# Side-chain replacements in a nanobody against a transglutaminase-like protein

A phenylalanine on a helix, surrounded by leucines and an isoleucine, was the landmark of this site on a transglutaminase-like domain-containing protein from Enterobacterales. An asparagine, a glutamate and the C-terminal loop bordered that hydrophobic patch. Nothing here was measured: all structures and binding outcomes were computed.

Target sequence: MTDQASIPVDTPVLALATDAYSSLKNILNDNGTSDTTGTCMFASLLVCEFAHRRGMSAAVRGGNGTDDGGIFNESGGHGHYWCEVSAGEMIFYIDIAAEQFGYPSFIIKNANDVSGWPRYIPGDQVTVDEHVRITLSGGIR

Starting nanobody: QLQLVESGGGLVQAGGSMRLSCAASRNFGYDLMGWHRQAPGKQRELVAKIFLERINYADSVKGRFTISRDNTKNTVYLQMNSLKVEDTAVYYCAALYLIRNEVYWGQGTQVTVSS

Structure prediction before any mutation:
């Protein structure tokens, strides 16, 4: 397998993912870590923000890795969040917190590409949106 | 570790304006920053919050209050215009570090709006 990017990646999408990933690493480094494990909701929100700054539509997607979407690899399904970005008529999934699953940096996949690992299957969006709301409320009532 | 100090409260006449400030002891550019208030005998309620470019306001203050931040001063502001007696409350600054879900509160500052 040459790579998961056999479908051409739009240059603006690559720039977006690169910038968001660099920012996440800087934030983590400023807080004494380089590990993106456990950051996927924050990471997805960061990608959405960077997409919006560039005039792209974006939304947080996610799933539980069992019966309601998630990220899937050779070891099975996992709970995860990622960002869906529209660039022209193309839809891309951007995941800058994939290192916990054994990937070296960030992943960009065309949403229609199911030909290799990992696979991103969006779960129920009402559930994802509620999780975003709860996260952004974070015990502050 | 993170300390938040509110300032700028006091007494103001209805229809007036006031700006609250919240100074943080560290950089908070990627924290969710917010203002909450608690009137006597009421539950604490969200007034405004800001995370990156996302800003949200309670319906009761939309169009009258503005949240902003200055990351170079580690300070978040609440500009309150067209103040009403029902805005009388202790105002609290809050910070949520989303990566670890850690919440920090300031000590509060009293805002009193007289008729």
């Amino acid at each position: 397998m040459t790579d998961q990017a056999s479908i051409p990646v739009d240059t603006p999408v690559l720039a977006l993912a690169t910038d968001a990933y660099s920012s996440l690493k800087n934030i983590l480094n400023d807080n004494g870590t380089s590990d993106t494990t456990g950051t996927c909701m924050f990471a997805s929100l960061l990608v959405c923000e960077f997409a919006h700054r560039r005039g792209m539509s974006a939304a947080v997607r996610g799933g539980n890795g069992t019966d309601d979407g998630g990220i899937f690899n050779e070891s099975g399904g996992h709970g995860h969040y990622w960002c869906e970005v529209s660039a022209g008529e193309m839809i891309f999934y951007i995941d800058i917190a994939a290192e916990q699953f054994g990937y070296p940096s960030f992943i960009i996949k065309n949403a229609n590409d199911v030909s290799g690992w990992p696979r991103y299957i969006p779960g129920d969006q009402v559930t994802v949106d509620e999780h975003v709301r709860i996260t952004l409320s974070g015990g502050i009532r | 570790q993170l300390q938040l100090v509110e300032s700028g409260g006091g007494l103001v006449q209805a229809g007036g304006s006031m700006r609250l400030s919240c100074a943080a002891s560290r950089n908070f550019g990627y924290d969710l920053m917010g203002w909450h208030r608690q009137a006597p005998g009421k539950q604490r309620e969200l007034v405004a919050k800001i995370f990156l470019e996302r800003i949200n306001y309670a319906d009761s203050v939309k169009g009258r209050f503005t949240i902003s931040r200055d990351n170079t001063k580690n300070t978040v502001y609440l500009q309150m215009n067209s103040l009403k007696v029902e805005d009388t409350a202790v105002y609290y600054c809050a910070a949520l570090y989303l990566i670890r879900n850690e919440v920090y509160w300031g000590q509060g500052t009293q805002v009193t709006v007289s008729s």

Residues are numbered sequentially along each chain, without an antibody numbering scheme. Each candidate was made from, and compared with, the best design so far, called the parent.

## 1. Tyr30 to Asp and Asn101 to Ser

Replacing Tyr30 with Asp and Asn101 with Ser decreased predicted affinity. In CDR1, Tyr30 had rested against target Ile27, Leu46 and the landmark Phe42, while Asn101 in CDR3 only grazed target Gly138. The candidate could not be placed reliably. A charge facing hydrophobic residues seemed the likelier problem, though neither replacement was tested alone.

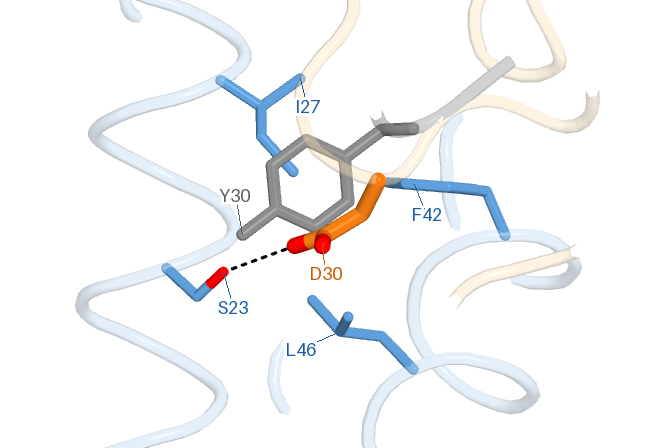
Tyr30 to Asp near target Ile27, Phe42 and Leu46, with the old side chain gray, the new one orange and target residues blue. The close-ups each come from a single predicted structure, whose polar contacts are dashed; a bond that most other predictions lack is treated as absent in the text.

## 2. Leu32 to Tyr and Lys49 to Met

With Leu32 changed to Tyr and Lys49 to Met, the nanobody was predicted to bind worse. Both original residues had engaged target Leu136: Leu32 in CDR1 by packing, and Lys49 in CDR2 by hydrogen bonding to its backbone. No dependable complex emerged. Methionine's side chain cannot donate that bond, and tyrosine may have been too bulky.

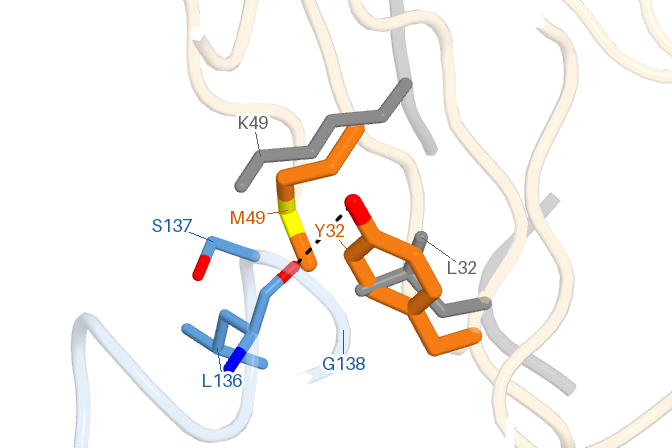
Leu32 to Tyr and Lys49 to Met beside target Leu136, Ser137 and Gly138.

## 3. Glu53 to Ser

Changing Glu53 to Ser in CDR2 increased predicted affinity, and this candidate became the parent. Glu53 had formed a salt bridge with target Arg53 but also sat against the like-charged target Glu49. Serine lost the bridge, kept the backbone hydrogen bond to Glu49 and added another hydrogen bond to it. Trading repulsion for that bond apparently outweighed the loss.

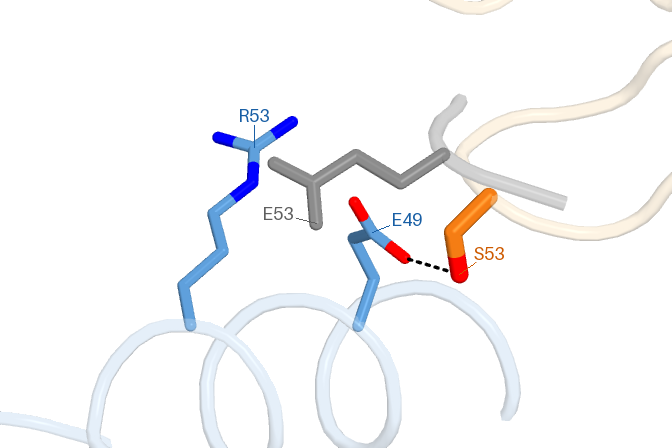
Glu53 to Ser with target Glu49 and Arg53.

## 4. Leu96 to Tyr

Leu96 to Tyr in CDR3 was expected to reduce affinity. The leucine had made no persistent target contact in the parent, whereas tyrosine lay against target Gly138. That added contact did not explain the decline.

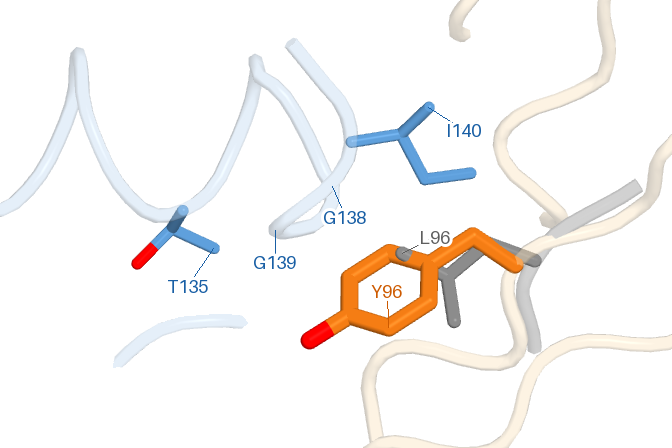
Leu96 to Tyr near target Thr135, Gly138, Gly139 and Ile140.

## 5. Tyr30 to Arg and Ser53 to Pro

Combining Tyr30 to Arg with Ser53 to Pro made binding far less likely, by the model. The binding geometry was uncertain, but either replacement could have hurt. Arginine brought charge where Tyr30 had covered the hydrophobic patch, and proline has neither the hydroxyl nor the backbone NH that serine could offer target Glu49.

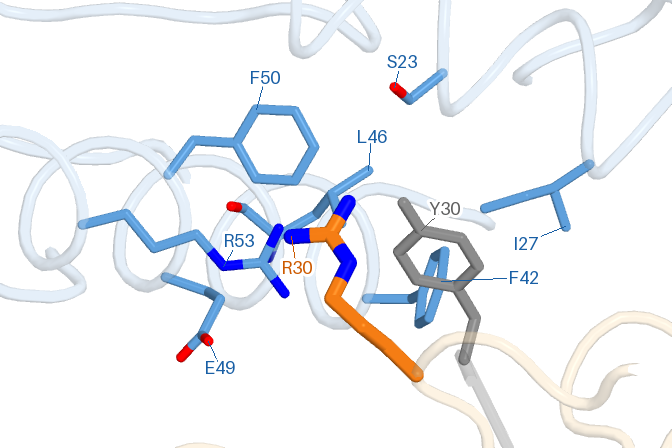
Tyr30 to Arg, overlaid on the earlier design's pose, near target Ile27, Phe42, Leu46 and Glu49.

## 6. Lys49 to Ile and Leu98 to Tyr

Predicted affinity decreased sharply when Lys49 became Ile and Leu98 became Tyr. Lys49 had bonded to the backbone of target Leu136, and Leu98 in CDR3 had touched target Phe42. Without a trustworthy structure, a lost donor and crowding at Phe42 both remained possible causes.

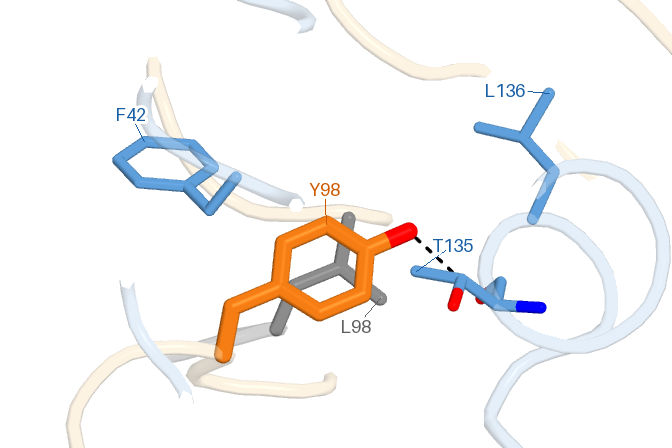
Leu98 to Tyr with target Phe42, Thr135 and Leu136.

## 7. Leu52 to His

The Leu52 to His candidate was expected to be a much weaker binder. This CDR2 leucine had leaned on target Glu49, and the model found no convincing arrangement with histidine. A flat, polar ring perhaps fitted poorly here, since even a glutamate offers nonpolar carbons for packing.

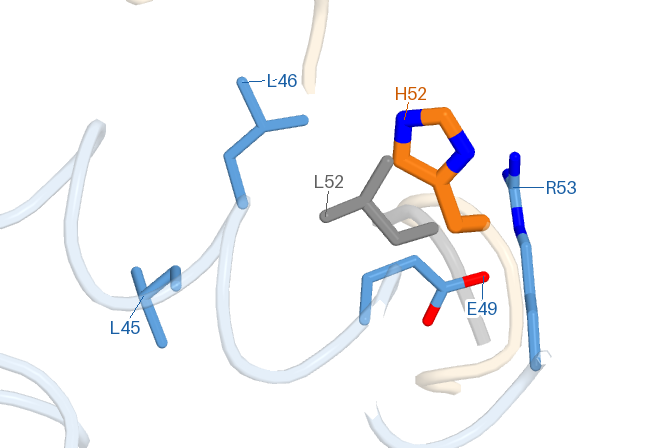
Leu52 to His, overlaid on the earlier design's pose, near target Leu45, Leu46, Glu49 and Arg53.

## 8. Tyr97 to Asn

Tyr97 to Asn in CDR3 was expected to enhance affinity greatly, and it joined Ser53 in the parent. Tyrosine had both packed against and hydrogen bonded to target Asn31; asparagine kept only the bond. Binder Ile99 now reached Asn31, while binder Tyr30 lost touch with target Phe42. The smaller side chain may have let CDR3 settle more comfortably against the helix.

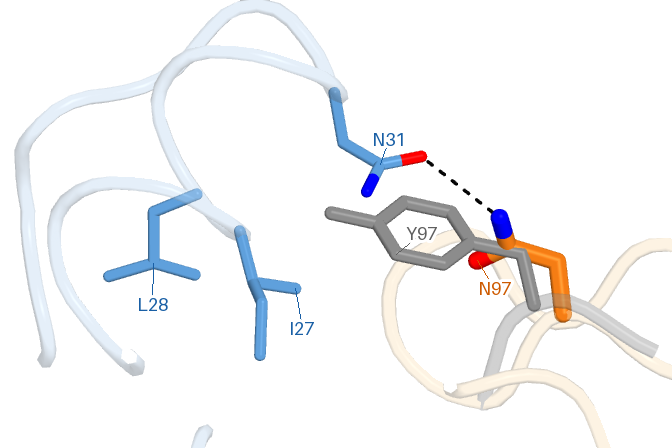
Tyr97 to Asn beside target Ile27, Leu28 and Asn31.

## 9. Ile99 to Tyr

With Ile99 replaced by Tyr, the nanobody was predicted to bind much worse. Isoleucine had nestled among target Leu28, Asn31 and Phe42. Tyrosine exchanged Leu28 for Ile27 and added a hydrogen bond to Asn31, and binder Tyr30 regained Phe42. These gains apparently could not replace the branched side chain's fit.

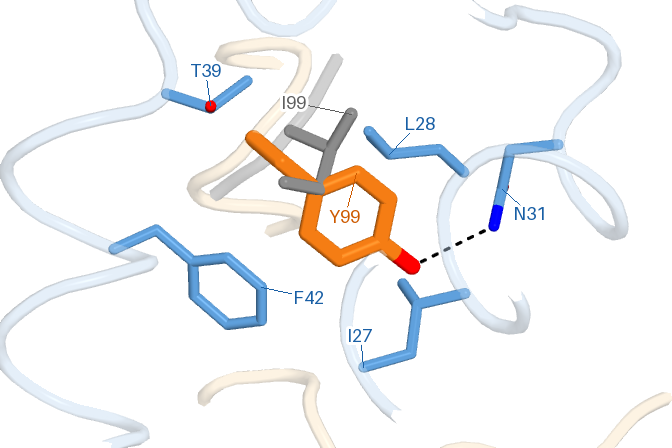
Ile99 to Tyr among target Ile27, Leu28, Asn31 and Phe42.

## 10. Ile99 to Gln

Changing Ile99 to Gln caused a large decrease in predicted affinity. No reliable complex was obtained, so the new contacts were unknown. A flexible, polar amide probably made a poor partner for target Leu28 and Phe42.

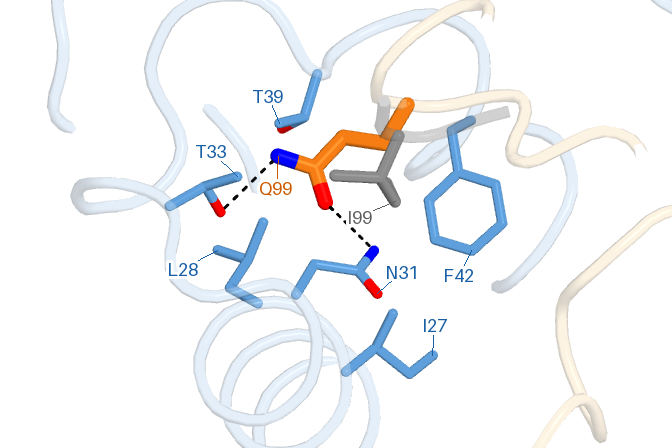
Ile99 to Gln near target Leu28, Asn31, Thr33 and Phe42.

## 11. Leu52 to His

Leu52 to His, now on the parent carrying Asn97, again left the nanobody far less likely to bind, by the model. Leucine had still been resting on target Glu49, and the candidate's placement was once more uncertain. The altered CDR3 had evidently not made histidine acceptable in CDR2.

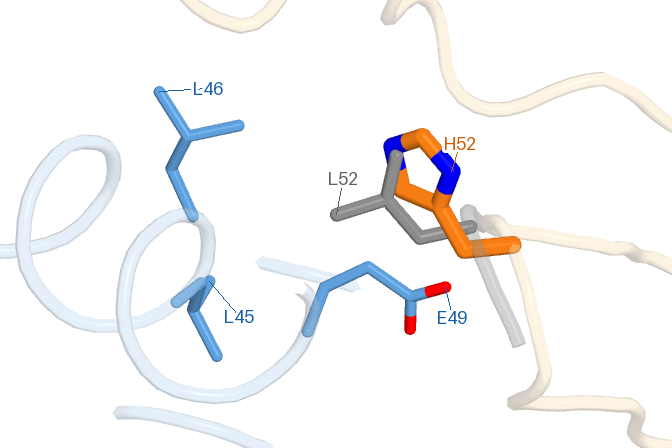
Leu52 to His with target Leu45, Leu46 and Glu49.

## 12. Tyr30 to Phe and Ile99 to Leu

Together, Tyr30 to Phe and Ile99 to Leu were expected to reduce affinity substantially. Phe30 kept target Ile27 and Leu46 and added Phe42. Leu99 kept target Leu28 and Phe42 but touched Thr39 instead of Asn31. Although both replacements were conservative, the missing hydroxyl or the shifted branch point could have mattered, and this pairing could not separate them.

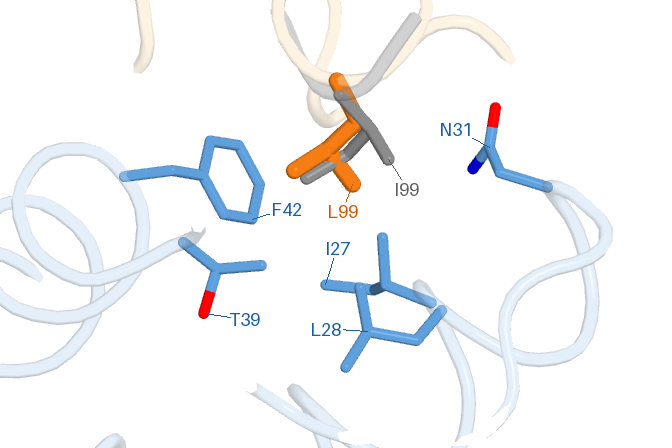
Ile99 to Leu among target Leu28, Asn31, Thr39 and Phe42.

## 13. Tyr30 to Phe and Ser53 to Asp

Pairing Tyr30 to Phe with Ser53 to Asp gave a candidate predicted to bind far worse. Phe30 touched target Ile27 and Leu46, as tyrosine had. Asp53 retained the backbone hydrogen bond to target Glu49 and bonded to target His52, but lost serine's other bond and put negative charge back beside Glu49. Repulsion would agree with candidate 3, although Phe30 may have contributed.

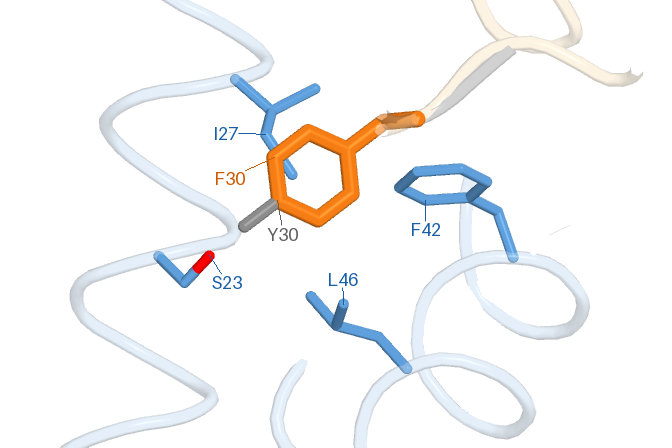
Tyr30 to Phe near target Ser23, Ile27, Phe42 and Leu46.

## 14. Leu32 to Asn

Leu32 to Asn left predicted affinity essentially unchanged, so the parent stayed. Packing against target Leu136 gave way to a hydrogen bond with its backbone. Meanwhile, binder Lys49 lost its own bond to that backbone, and binder Tyr30 picked up target Phe42. The gains and losses seemed to cancel.

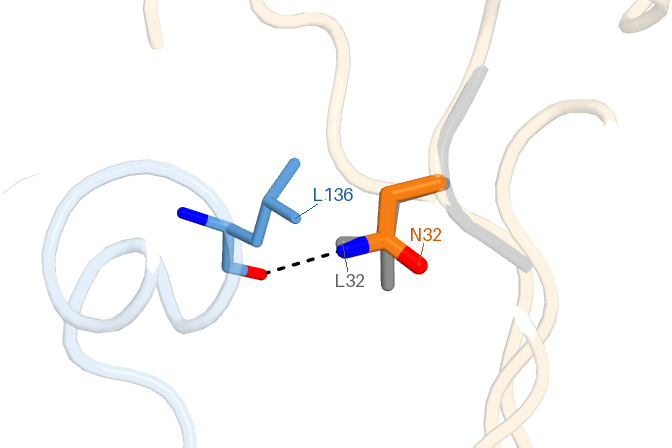
Leu32 to Asn beside target Leu136.

## 15. Phe28 to Val and Lys49 to Thr

The candidate with Phe28 to Val and Lys49 to Thr was expected to be a stronger binder, and both replacements were carried forward. Binder position 28 had no lasting target contact before or after. Thr49 preserved the hydrogen bond to the backbone of target Leu136, and binder Arg54 came to rest against that leucine. A shorter, less flexible donor may have helped, but so might an indirect effect of Val28 on CDR1.

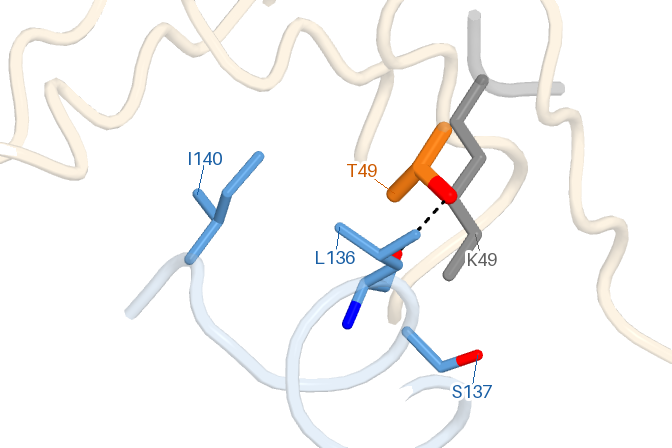
Lys49 to Thr with target Leu136, Ser137 and Ile140.

## 16. Leu52 to Ile

Replacing Leu52 with Ile decreased predicted affinity. Isoleucine still touched target Glu49, but neighboring binder Ser53 lost its backbone hydrogen bond to that residue. Branching closer to the main chain may have nudged CDR2 out of position, suggesting, as histidine did, that leucine's shape mattered.

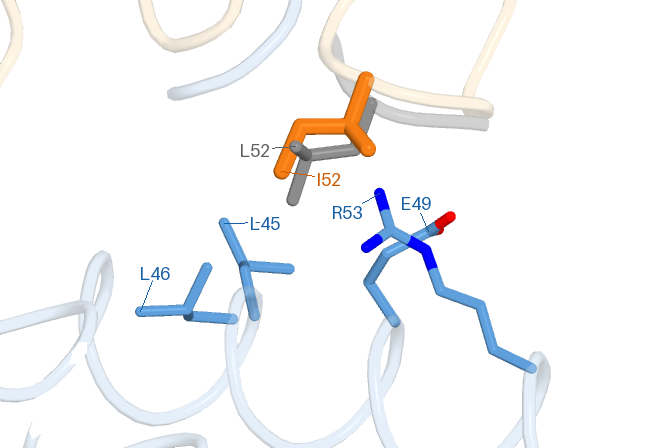
Leu52 to Ile near target Leu45, Leu46, Glu49 and Arg53.

## The best design and what the target wanted

Candidate 15 was the best overall and was predicted to bind far better than the start, with a confidently modelled interface. It carried Phe28 to Val, Lys49 to Thr, Glu53 to Ser and Tyr97 to Asn.

Final sequence: QLQLVESGGGLVQAGGSMRLSCAASRNVGYDLMGWHRQAPGKQRELVATIFLSRINYADSVKGRFTISRDNTKNTVYLQMNSLKVEDTAVYYCAALNLIRNEVYWGQGTQVTVSS

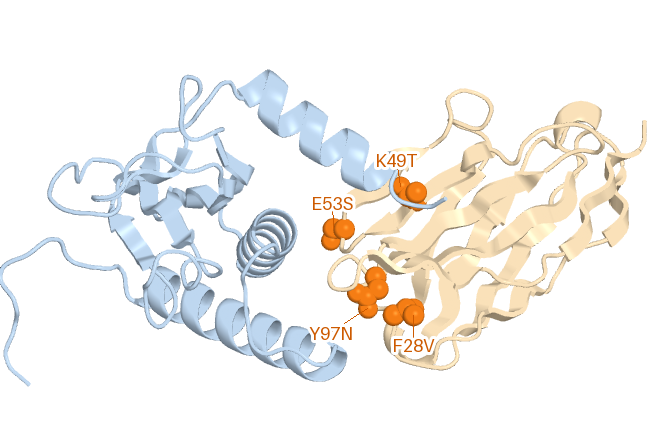
The whole final complex, with the target pale blue, the binder pale orange and side chains differing from the start as orange spheres.

The predictions favored hydrophobic cover over target Phe42 and its neighbors, supplied by binder Tyr30, Phe51, Leu98 and Ile99. Around that core they favored compact, neutral hydrogen bonders: Ser53 for target Glu49, Asn97 for target Asn31, and Thr49 (tested only with Val28) for the backbone of target Leu136. Leucine was preferred at binder position 52, whereas position 32 accepted leucine or asparagine. Framework His36 and Trp105, never varied, lay against target Ile140.

The predictions disfavored Tyr or Gln at binder position 99, His or Ile at 52, Tyr at 96, and an acid at 53. Paired replacements also suggested caution with charge or Phe at 30, Leu at 99, Pro at 53, Tyr at 32 or 98, and side chains unable to donate a hydrogen bond at 49. Matching shape and charge appeared to count for more than adding contacts.